# Reading an antibody interface with a bacterial plasmid stabilization protein

The target, a bacterial plasmid stabilization protein: MITANFSSIPFIYIVSVLKSSIKYLSLLLLTDYRIFETDRFQKDLILIAKSGESKLYEKLKAYVYPQLKKHPHFGTNIKKLKNYTPPTWRYRIGSWRFFYEIDEQENIIFMIGAHHRSRAYR

The starting antibody Fv: VH: QVQLVQSGAEVKKPGASVKVSCKASGYNFLSGKIHWVRQAPGQGLEWMGRIYPKYDHTKYAPRLQDRVTMTRDTSTSTVYMELSSLRSEDTAVYYCARTDPVLNDYLDVWGQGTTVTVSS VL: DVVMTQSPLSLPVTLGQPASISCKSSQSLLDRVGNTYLNWFQQRPGQSPRRLIYKVSNRASGVPDRFSGSGSGTDFTLKISRVEAEDVGVYYCMQFLQLPYTFGQGTRLEIK

The predicted pose of the binder on its target:
Amino acid sequence: MITANFSSIPFIYIVSVLKSSIKYLSLLLLTDYRIFETDRFQKDLILIAKSGESKLYEKLKAYVYPQLKKHPHFGTNIKKLKNYTPPTWRYRIGSWRFFYEIDEQENIIFMIGAHHRSRAYR
Amino acid sequence: QVQLVQSGAEVKKPGASVKVSCKASGYNFLSGKIHWVRQAPGQGLEWMGRIYPKYDHTKYAPRLQDRVTMTRDTSTSTVYMELSSLRSEDTAVYYCARTDPVLNDYLDVWGQGTTVTVSS
Amino acid sequence: DVVMTQSPLSLPVTLGQPASISCKSSQSLLDRVGNTYLNWFQQRPGQSPRRLIYKVSNRASGVPDRFSGSGSGTDFTLKISRVEAEDVGVYYCMQFLQLPYTFGQGTRLEIK
Repeated sequence: MITANFSSIPFIYIVSVLKSSIKYLSLLLLTDYRIFETDRFQKDLILIAKSGESKLYEKLKAYVYPQLKKHPHFGTNIKKLKNYTPPTWRYRIGSWRFFYEIDEQENIIFMIGAHHRSRAYR
Repeated sequence: QVQLVQSGAEVKKPGASVKVSCKASGYNFLSGKIHWVRQAPGQGLEWMGRIYPKYDHTKYAPRLQDRVTMTRDTSTSTVYMELSSLRSEDTAVYYCARTDPVLNDYLDVWGQGTTVTVSS
Repeated sequence: DVVMTQSPLSLPVTLGQPASISCKSSQSLLDRVGNTYLNWFQQRPGQSPRRLIYKVSNRASGVPDRFSGSGSGTDFTLKISRVEAEDVGVYYCMQFLQLPYTFGQGTRLEIK
């Protein structure tokens, strides 16, 4: 957990003191993650564009990726999925769900899939 | 048992390319990263780069990134390292080594090494 | 690049005596969440390297308990409590916090 563009000292102290009751690690240290879009994710983006939602990718890049690069583990639209190996997260935009894995050691977010909510996920 | 088995020794002329293979067995090939490390005669170890086979994602040492390419074939559980524009200083033993996919810890299993000799 | 400096580069040791190898990094290997990214490897003559110690102090499976690692921040040590003939070889430290990953120069351990 974290050093960054907002006061790292107070934030780090607060999270250290509050310890793993928070359970959200990189909070102690602000670390910029890099986004990598997998081949499967790129194929899913093509399907989204064909469904008439071509603006969705622009929203993803403009609003979601900046948030994930700083705080990929938690947020209003973020959910960690149960029983996935490796650990997998989902970001919600309207009726669409975007799935990703986090490589904590190399600070990489792998965008692995995108599905309409009508598809079940577990 | 986890194994990394590499292709045989190569003799090349300056300016050529070499492609060394590393076949993985005994674990989930897609979930572990494979690194390449080389050792010139009588010298220490130099990290060249790594590939994450699951997503075909690579990182290369900056000194080599213009000449090195790493690829994988998921159907044969094999990674390849190709080094182009060979020079005599590229003469070395080339090792593949993996990241433990469970502990996510580095270079726990090594291949046997592949000697590449670059001579005029 | 993170420079890893080992000392000594040559270490002659009498059988049964202790040995100590130093590894210093040019910057801290501690990440923001408290993990330290330093491994030790052994390369016996004519063989591939083998992992001895991971993340500073954890012995790899099958490594005798006479091997131990310690240190923090920028200063790390590999110790062998009683050197045996099979310990001959070159020992490397490696950092894997920051790309490119880098090794120390190696310490050649020999029986004198």

The site combines hydrophobic and acidic surfaces. Target strands present Phe36, Phe110 and Ile112 alongside Glu101 and Asp103, and an adjoining loop carries Gln105 and Glu106. Antibody residues are marked VH or VL, and numbering runs sequentially along each chain.

All structures and binding changes here are computed from modelled interfaces, not measured. Each candidate is built on and compared with the incumbent, the best design so far.

## What follows from valine in place of VH Tyr52 and arginine in place of VH Tyr55?

Result: Predicted affinity falls sharply. In the incumbent, both tyrosines rest against target Phe110, and VH Tyr55 also meets target Thr38, Glu101 and Ile112. The candidate cannot be placed reliably, so the loss of aromatic packing is only a plausible explanation.

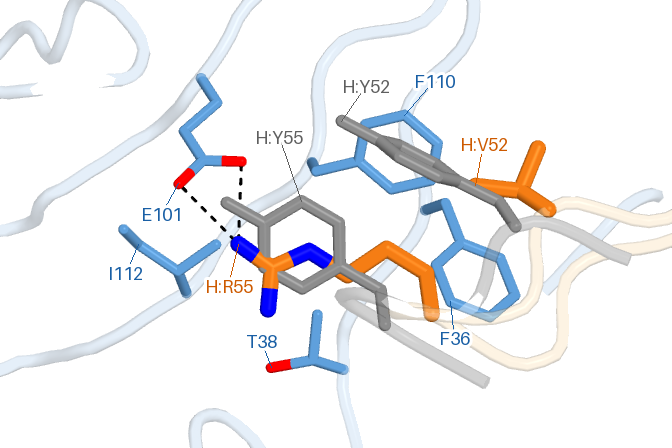
VH Tyr52Val and Tyr55Arg near target Glu101 and Phe110, with old side chains gray, new ones orange and target residues blue. Only one of the repeated predictions is pictured each time, with dashes for its possible hydrogen bonds; the text follows the consensus of the predictions, so the two can differ.

## What about asparagine in place of VH Lys33 and leucine in place of VH Tyr106?

Result: The pair is predicted to destabilize the complex greatly. Neutral asparagine cannot keep the lysine's salt bridges to target Asp103 and Glu106, and leucine only grazes target Gln105, where the tyrosine packs. The pose also shifts, and lost charge pairing is a likely contributor.

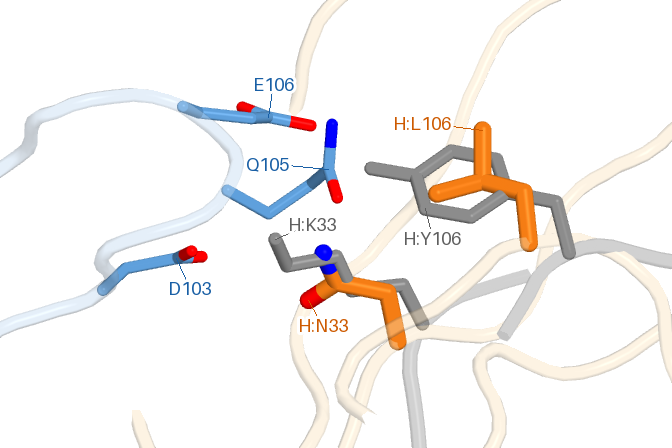
VH Lys33Asn and Tyr106Leu with target Asp103, Gln105 and Glu106.

## How do histidine in place of VH Lys54 and methionine in place of VL Arg32 fare?

Result: Predicted affinity falls. Histidine, shorter and mostly uncharged, gives up the salt bridge to target Glu101, while neighboring VH Tyr55 loses packing against target Glu101 and Ile112. Methionine lies against target Leu27, whereas the arginine meets Leu29.

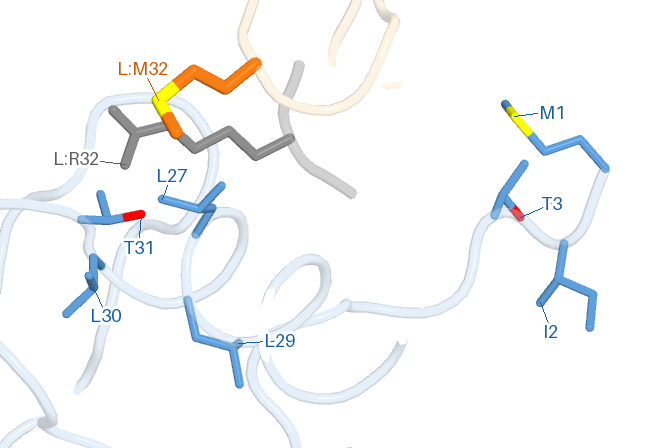
VL Arg32Met near target Leu27, Leu29 and Leu30.

## What happens with glutamate in place of VH Lys33 and leucine in place of VH Tyr55?

Result: Predicted affinity drops steeply, and no dependable pose emerges. Glutamate would probably repel target Asp103 and Glu106, the lysine's partners, while leucine removes a ring from the patch around target Phe110.

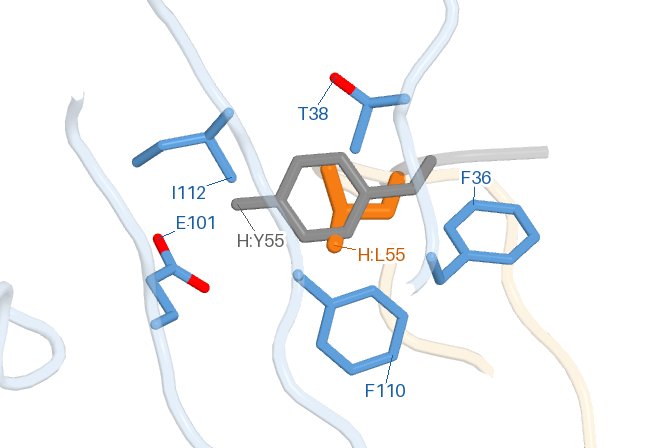
VH Tyr55Leu with target Thr38, Glu101, Phe110 and Ile112.

## What comes of histidine in place of VH Lys54 and aspartate in place of VL Arg32?

Result: These edits are predicted to destabilize the complex severely. The salt bridge to target Glu101 disappears, aspartate finds no lasting partner, and the shifted pose loses contacts with target Thr38, Gln105 and Glu106. The same histidine costs less alongside methionine, suggesting that VL position 32 tolerates an acid poorly.

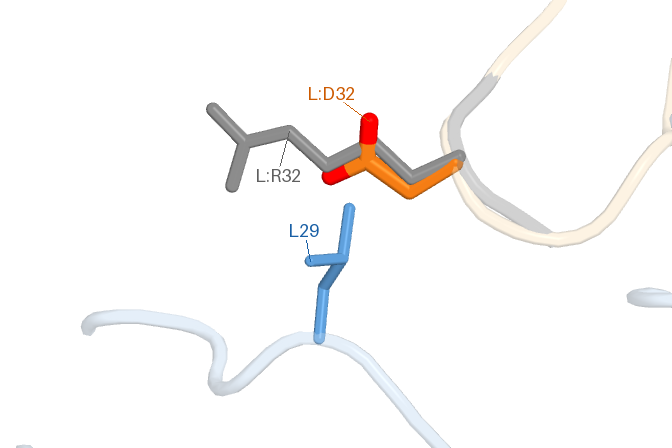
VL Arg32Asp near target Leu29, with the old binder laid onto the new pose.

## What about lysine in place of VL Arg32 and histidine in place of VL Phe96?

Result: Predicted affinity is essentially unchanged, and the starting design remains the incumbent. Lysine keeps the positive charge and trades contact with target Leu29 for Leu30 and Thr31. Histidine, like the phenylalanine, only brushes target Gln105.

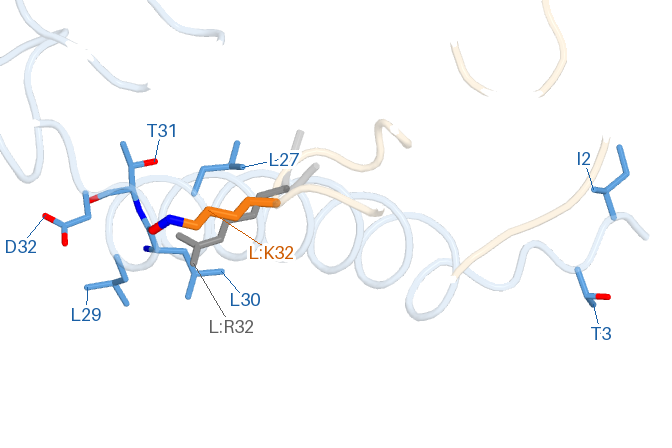
VL Arg32Lys beside target Leu29, Leu30 and Thr31.

## How do phenylalanine in place of VH Pro101 and asparagine in place of VL Asp31 fare?

Result: Predicted affinity rises, and both edits enter the incumbent. Neither old residue holds a steady contact. Phenylalanine now packs against target Pro86 and Asp103, while asparagine lightly touches target Leu30 and Glu104. The pose shifts, adding hydrogen bonds from VL Arg32 to the target Lys70 backbone and from VL Tyr101 to target Gln105. The larger ring plausibly covers unused surface, though neither edit is tested alone.

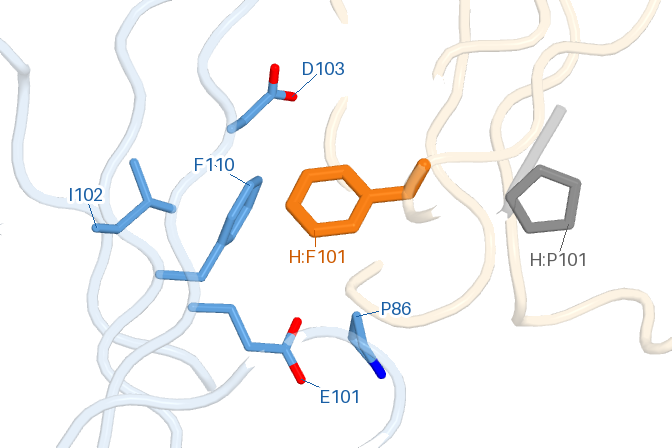
VH Pro101Phe near target Pro86, Asp103 and Phe110, with the old binder laid onto the new pose.

## What follows from serine in place of VH Arg50 and tryptophan in place of VL Tyr37?

Result: The edits are predicted to destabilize the complex. Small, neutral serine forfeits the salt bridge to target Glu106, while tryptophan preserves packing against target Gln105. A new hydrogen bond from VH Tyr52 to target Glu101 apparently fails to compensate.

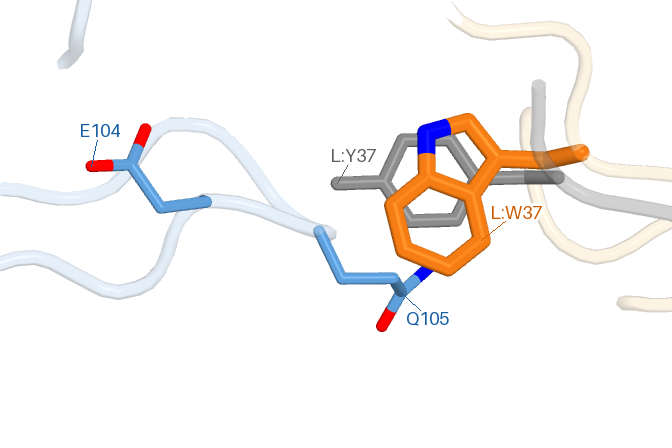
VL Tyr37Trp beside target Glu104 and Gln105.

## What happens with leucine in place of VH Tyr55 and asparagine in place of VL Phe96?

Result: Predicted affinity declines. Leucine still meets target Thr38, Phe110 and Ile112 but loses the packing and hydrogen bond with Glu101. Asparagine keeps the backbone hydrogen bond to target Gln105 without the packing that phenylalanine now supplies. VL Arg32 and Tyr101 also lose hydrogen bonds, so the cost may be widely spread.

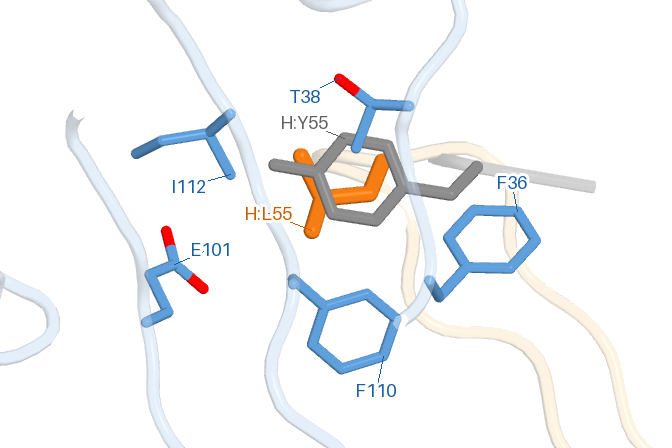
VH Tyr55Leu among target Thr38, Glu101, Phe110 and Ile112.

## What comes of valine in place of VH Lys54 and asparagine in place of VH Tyr55?

Result: Predicted affinity falls far below the incumbent's. The edits remove the charge that pairs with target Glu101 and the ring that covers target Phe110 and Ile112. With no trustworthy pose, the new contacts are unknown.

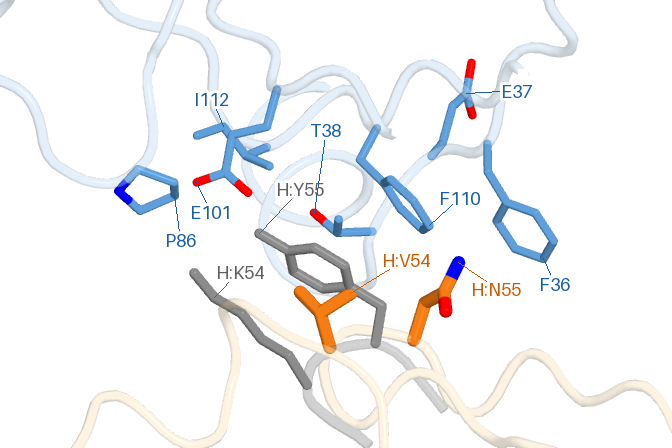
VH Lys54Val and Tyr55Asn near target Glu101, Phe110 and Ile112.

## What about glycine in place of VH Tyr52 and tyrosine in place of VL Phe96?

Result: The pair is predicted to destabilize the complex strongly. Glycine has no side chain to lay against target Phe110, and in the shifted pose the new tyrosine lacks the phenylalanine's hold on target Gln105. VL Arg32 and Tyr37 lose contacts too. Either edit could drive the movement.

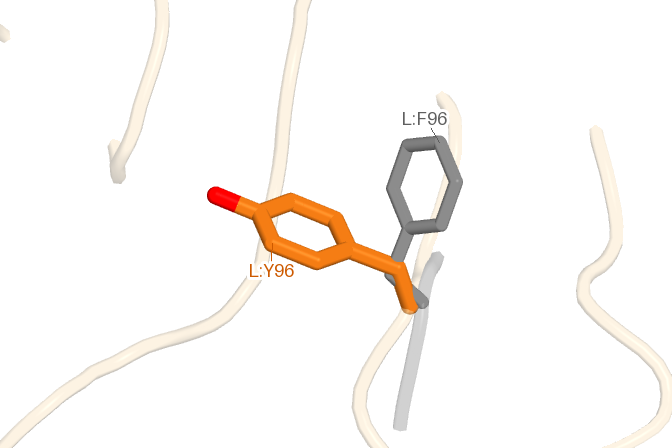
VL Phe96Tyr, with the old binder laid onto the new pose and no target residue close enough to draw.

## How do tyrosine in place of VH Arg50 and aspartate in place of VH Tyr106 fare?

Result: Predicted affinity falls heavily, and the pose is uncertain. The incumbent's arginine pairs with target Glu106 and its tyrosine leans on target Gln105. Removing a positive charge while adding a negative one probably suits this acidic loop badly.

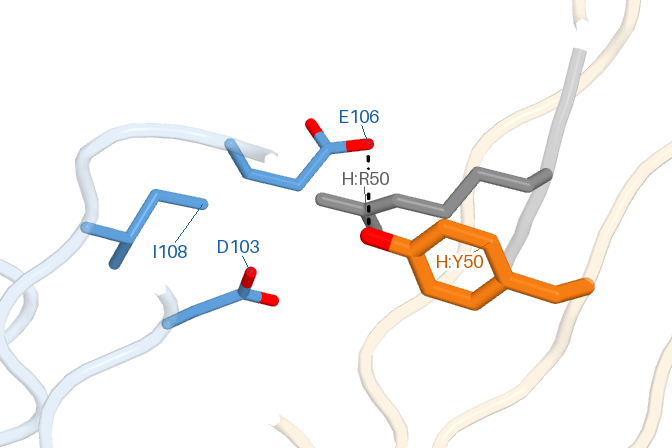
VH Arg50Tyr with target Asp103, Glu106 and Ile108.

## What follows from alanine in place of VH Gly32 and valine in place of VL Tyr37?

Result: The edits are predicted to stabilize the complex, and both are carried forward. Neither new residue steadily touches the target, and the tyrosine's packing against target Gln105 is gone. VH Asp100 gains a backbone hydrogen bond to that glutamine, while VL Phe96 and Tyr101 lose hydrogen bonds. These contacts do not explain the gain.

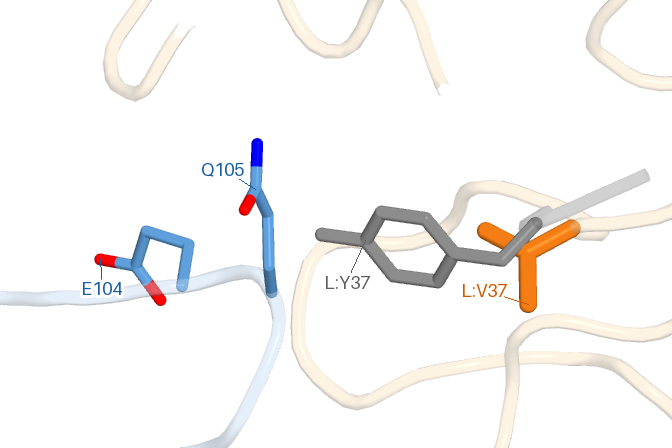
VL Tyr37Val near target Glu104 and Gln105.

## What happens with histidine in place of VH Lys54 and tyrosine in place of VL Arg32?

Result: Predicted affinity drops sharply. Histidine again loses the salt bridge to target Glu101. In this incumbent, VL Arg32 packs against target Leu30, Tyr33 and Asn107 and hydrogen-bonds to the backbone of target Thr31 and Lys70. Tyrosine merely skims the surface, perhaps because it lacks arginine's flexible reach.

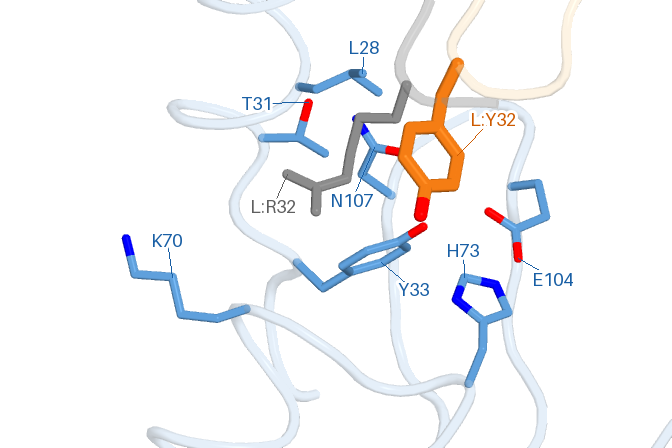
VL Arg32Tyr among target Thr31, Tyr33, Lys70, His73 and Glu104.

## What comes of phenylalanine in place of VH Tyr55 and glycine in place of VH Tyr106?

Result: Predicted affinity rises, making this candidate the incumbent. Phenylalanine retains packing against target Thr38, Phe110 and Ile112 but lets go of Glu101, so the tyrosine's hydrogen bond appears dispensable. Glycine leaves target Gln105, which also loses hydrogen bonds with VH Lys33 and Asp100 but gains contacts with VH Asn104, VL Phe96 and VL Tyr101. Less bulk may let these loops resettle, although the edits' contributions cannot be separated.

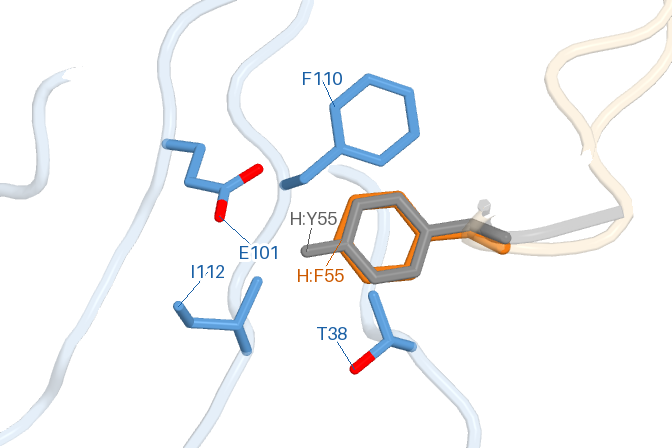
VH Tyr55Phe with target Thr38, Glu101, Phe110 and Ile112.

## How does glutamate in place of both VH Lys54 and VL Gly34 fare?

Result: The change is predicted to destabilize the complex greatly, leaving no reliable pose. The glycine has no steady target contact to lose, but the lysine pairs with target Glu101, which would probably repel a glutamate.

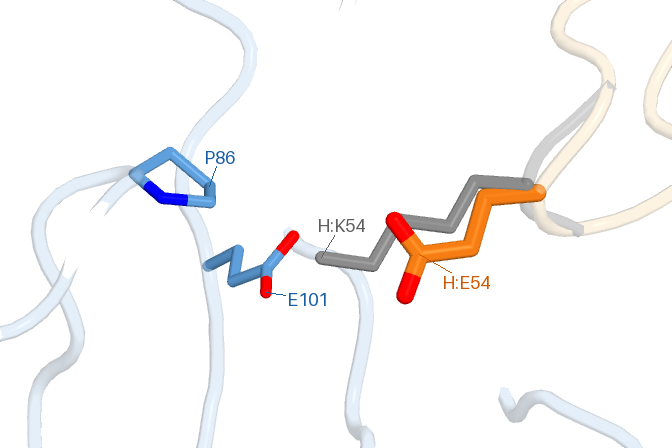
VH Lys54Glu near target Pro86 and Glu101, with the candidate laid onto the earlier design's pose.

## What about histidine in place of VH Phe101 and phenylalanine in place of VL Asn31?

Result: Predicted affinity falls, and the incumbent stands. VH Phe101 spans target Pro86, Ile102, Asp103 and Phe110, whereas the smaller, more polar histidine keeps only Asp103. The new VL phenylalanine loses the asparagine's light touch on target Leu30, and VL Arg32 stops packing there. Added hydrogen bonds to target Gln105 and Glu106 seem insufficient to offset the lost hydrophobic contact.

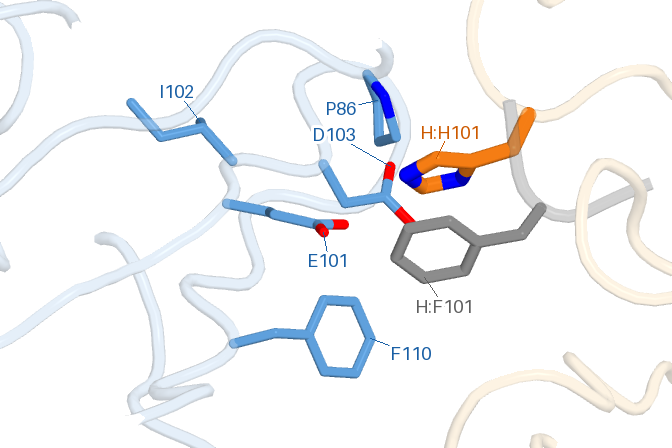
VH Phe101His with target Pro86, Ile102, Asp103 and Phe110.

## The overall best design

The last incumbent has far higher predicted affinity than the start. It carries Ala32, Phe55, Phe101 and Gly106 in VH, with Asn31 and Val37 in VL.

Its sequence: VH: QVQLVQSGAEVKKPGASVKVSCKASGYNFLSAKIHWVRQAPGQGLEWMGRIYPKFDHTKYAPRLQDRVTMTRDTSTSTVYMELSSLRSEDTAVYYCARTDFVLNDGLDVWGQGTTVTVSS VL: DVVMTQSPLSLPVTLGQPASISCKSSQSLLNRVGNTVLNWFQQRPGQSPRRLIYKVSNRASGVPDRFSGSGSGTDFTLKISRVEAEDVGVYYCMQFLQLPYTFGQGTRLEIK

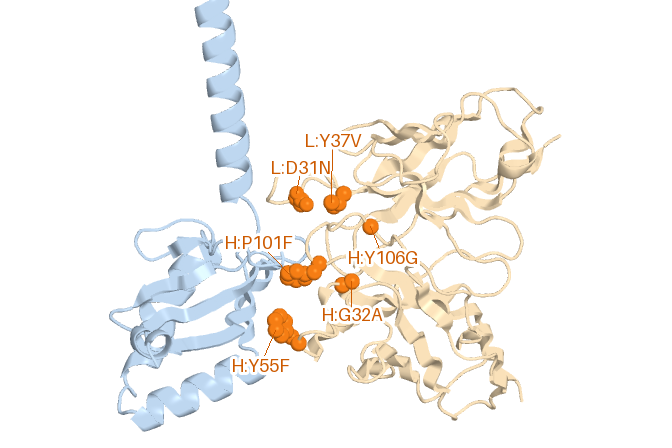
The whole final complex, with the target pale blue, the binder pale orange and side chains that differ from the start as orange spheres.

## What this target wants from a binder

The predictions favor positive side chains facing the target's acids: VH Lys33 for Asp103 and Glu106, VH Arg50 for Glu106, and VH Lys54 for Glu101. They also favor rings around target Phe110, supplied by VH Tyr52, Phe55, His57 and Phe101, with the last reaching target Pro86 as well.

VL position 32 appears to suit a long, positive side chain near target Leu30 and Thr31. Target Gln105 is held by VH Asn104, VL Phe96 and VL Tyr101, while VH position 106 and VL position 37 can be small.

Since every candidate pairs its edits, these preferences are inferences. The predictions argue most consistently against neutralizing or reversing the charges that form salt bridges, adding acids near this acidic surface, and stripping aromatic packing from the hydrophobic patch.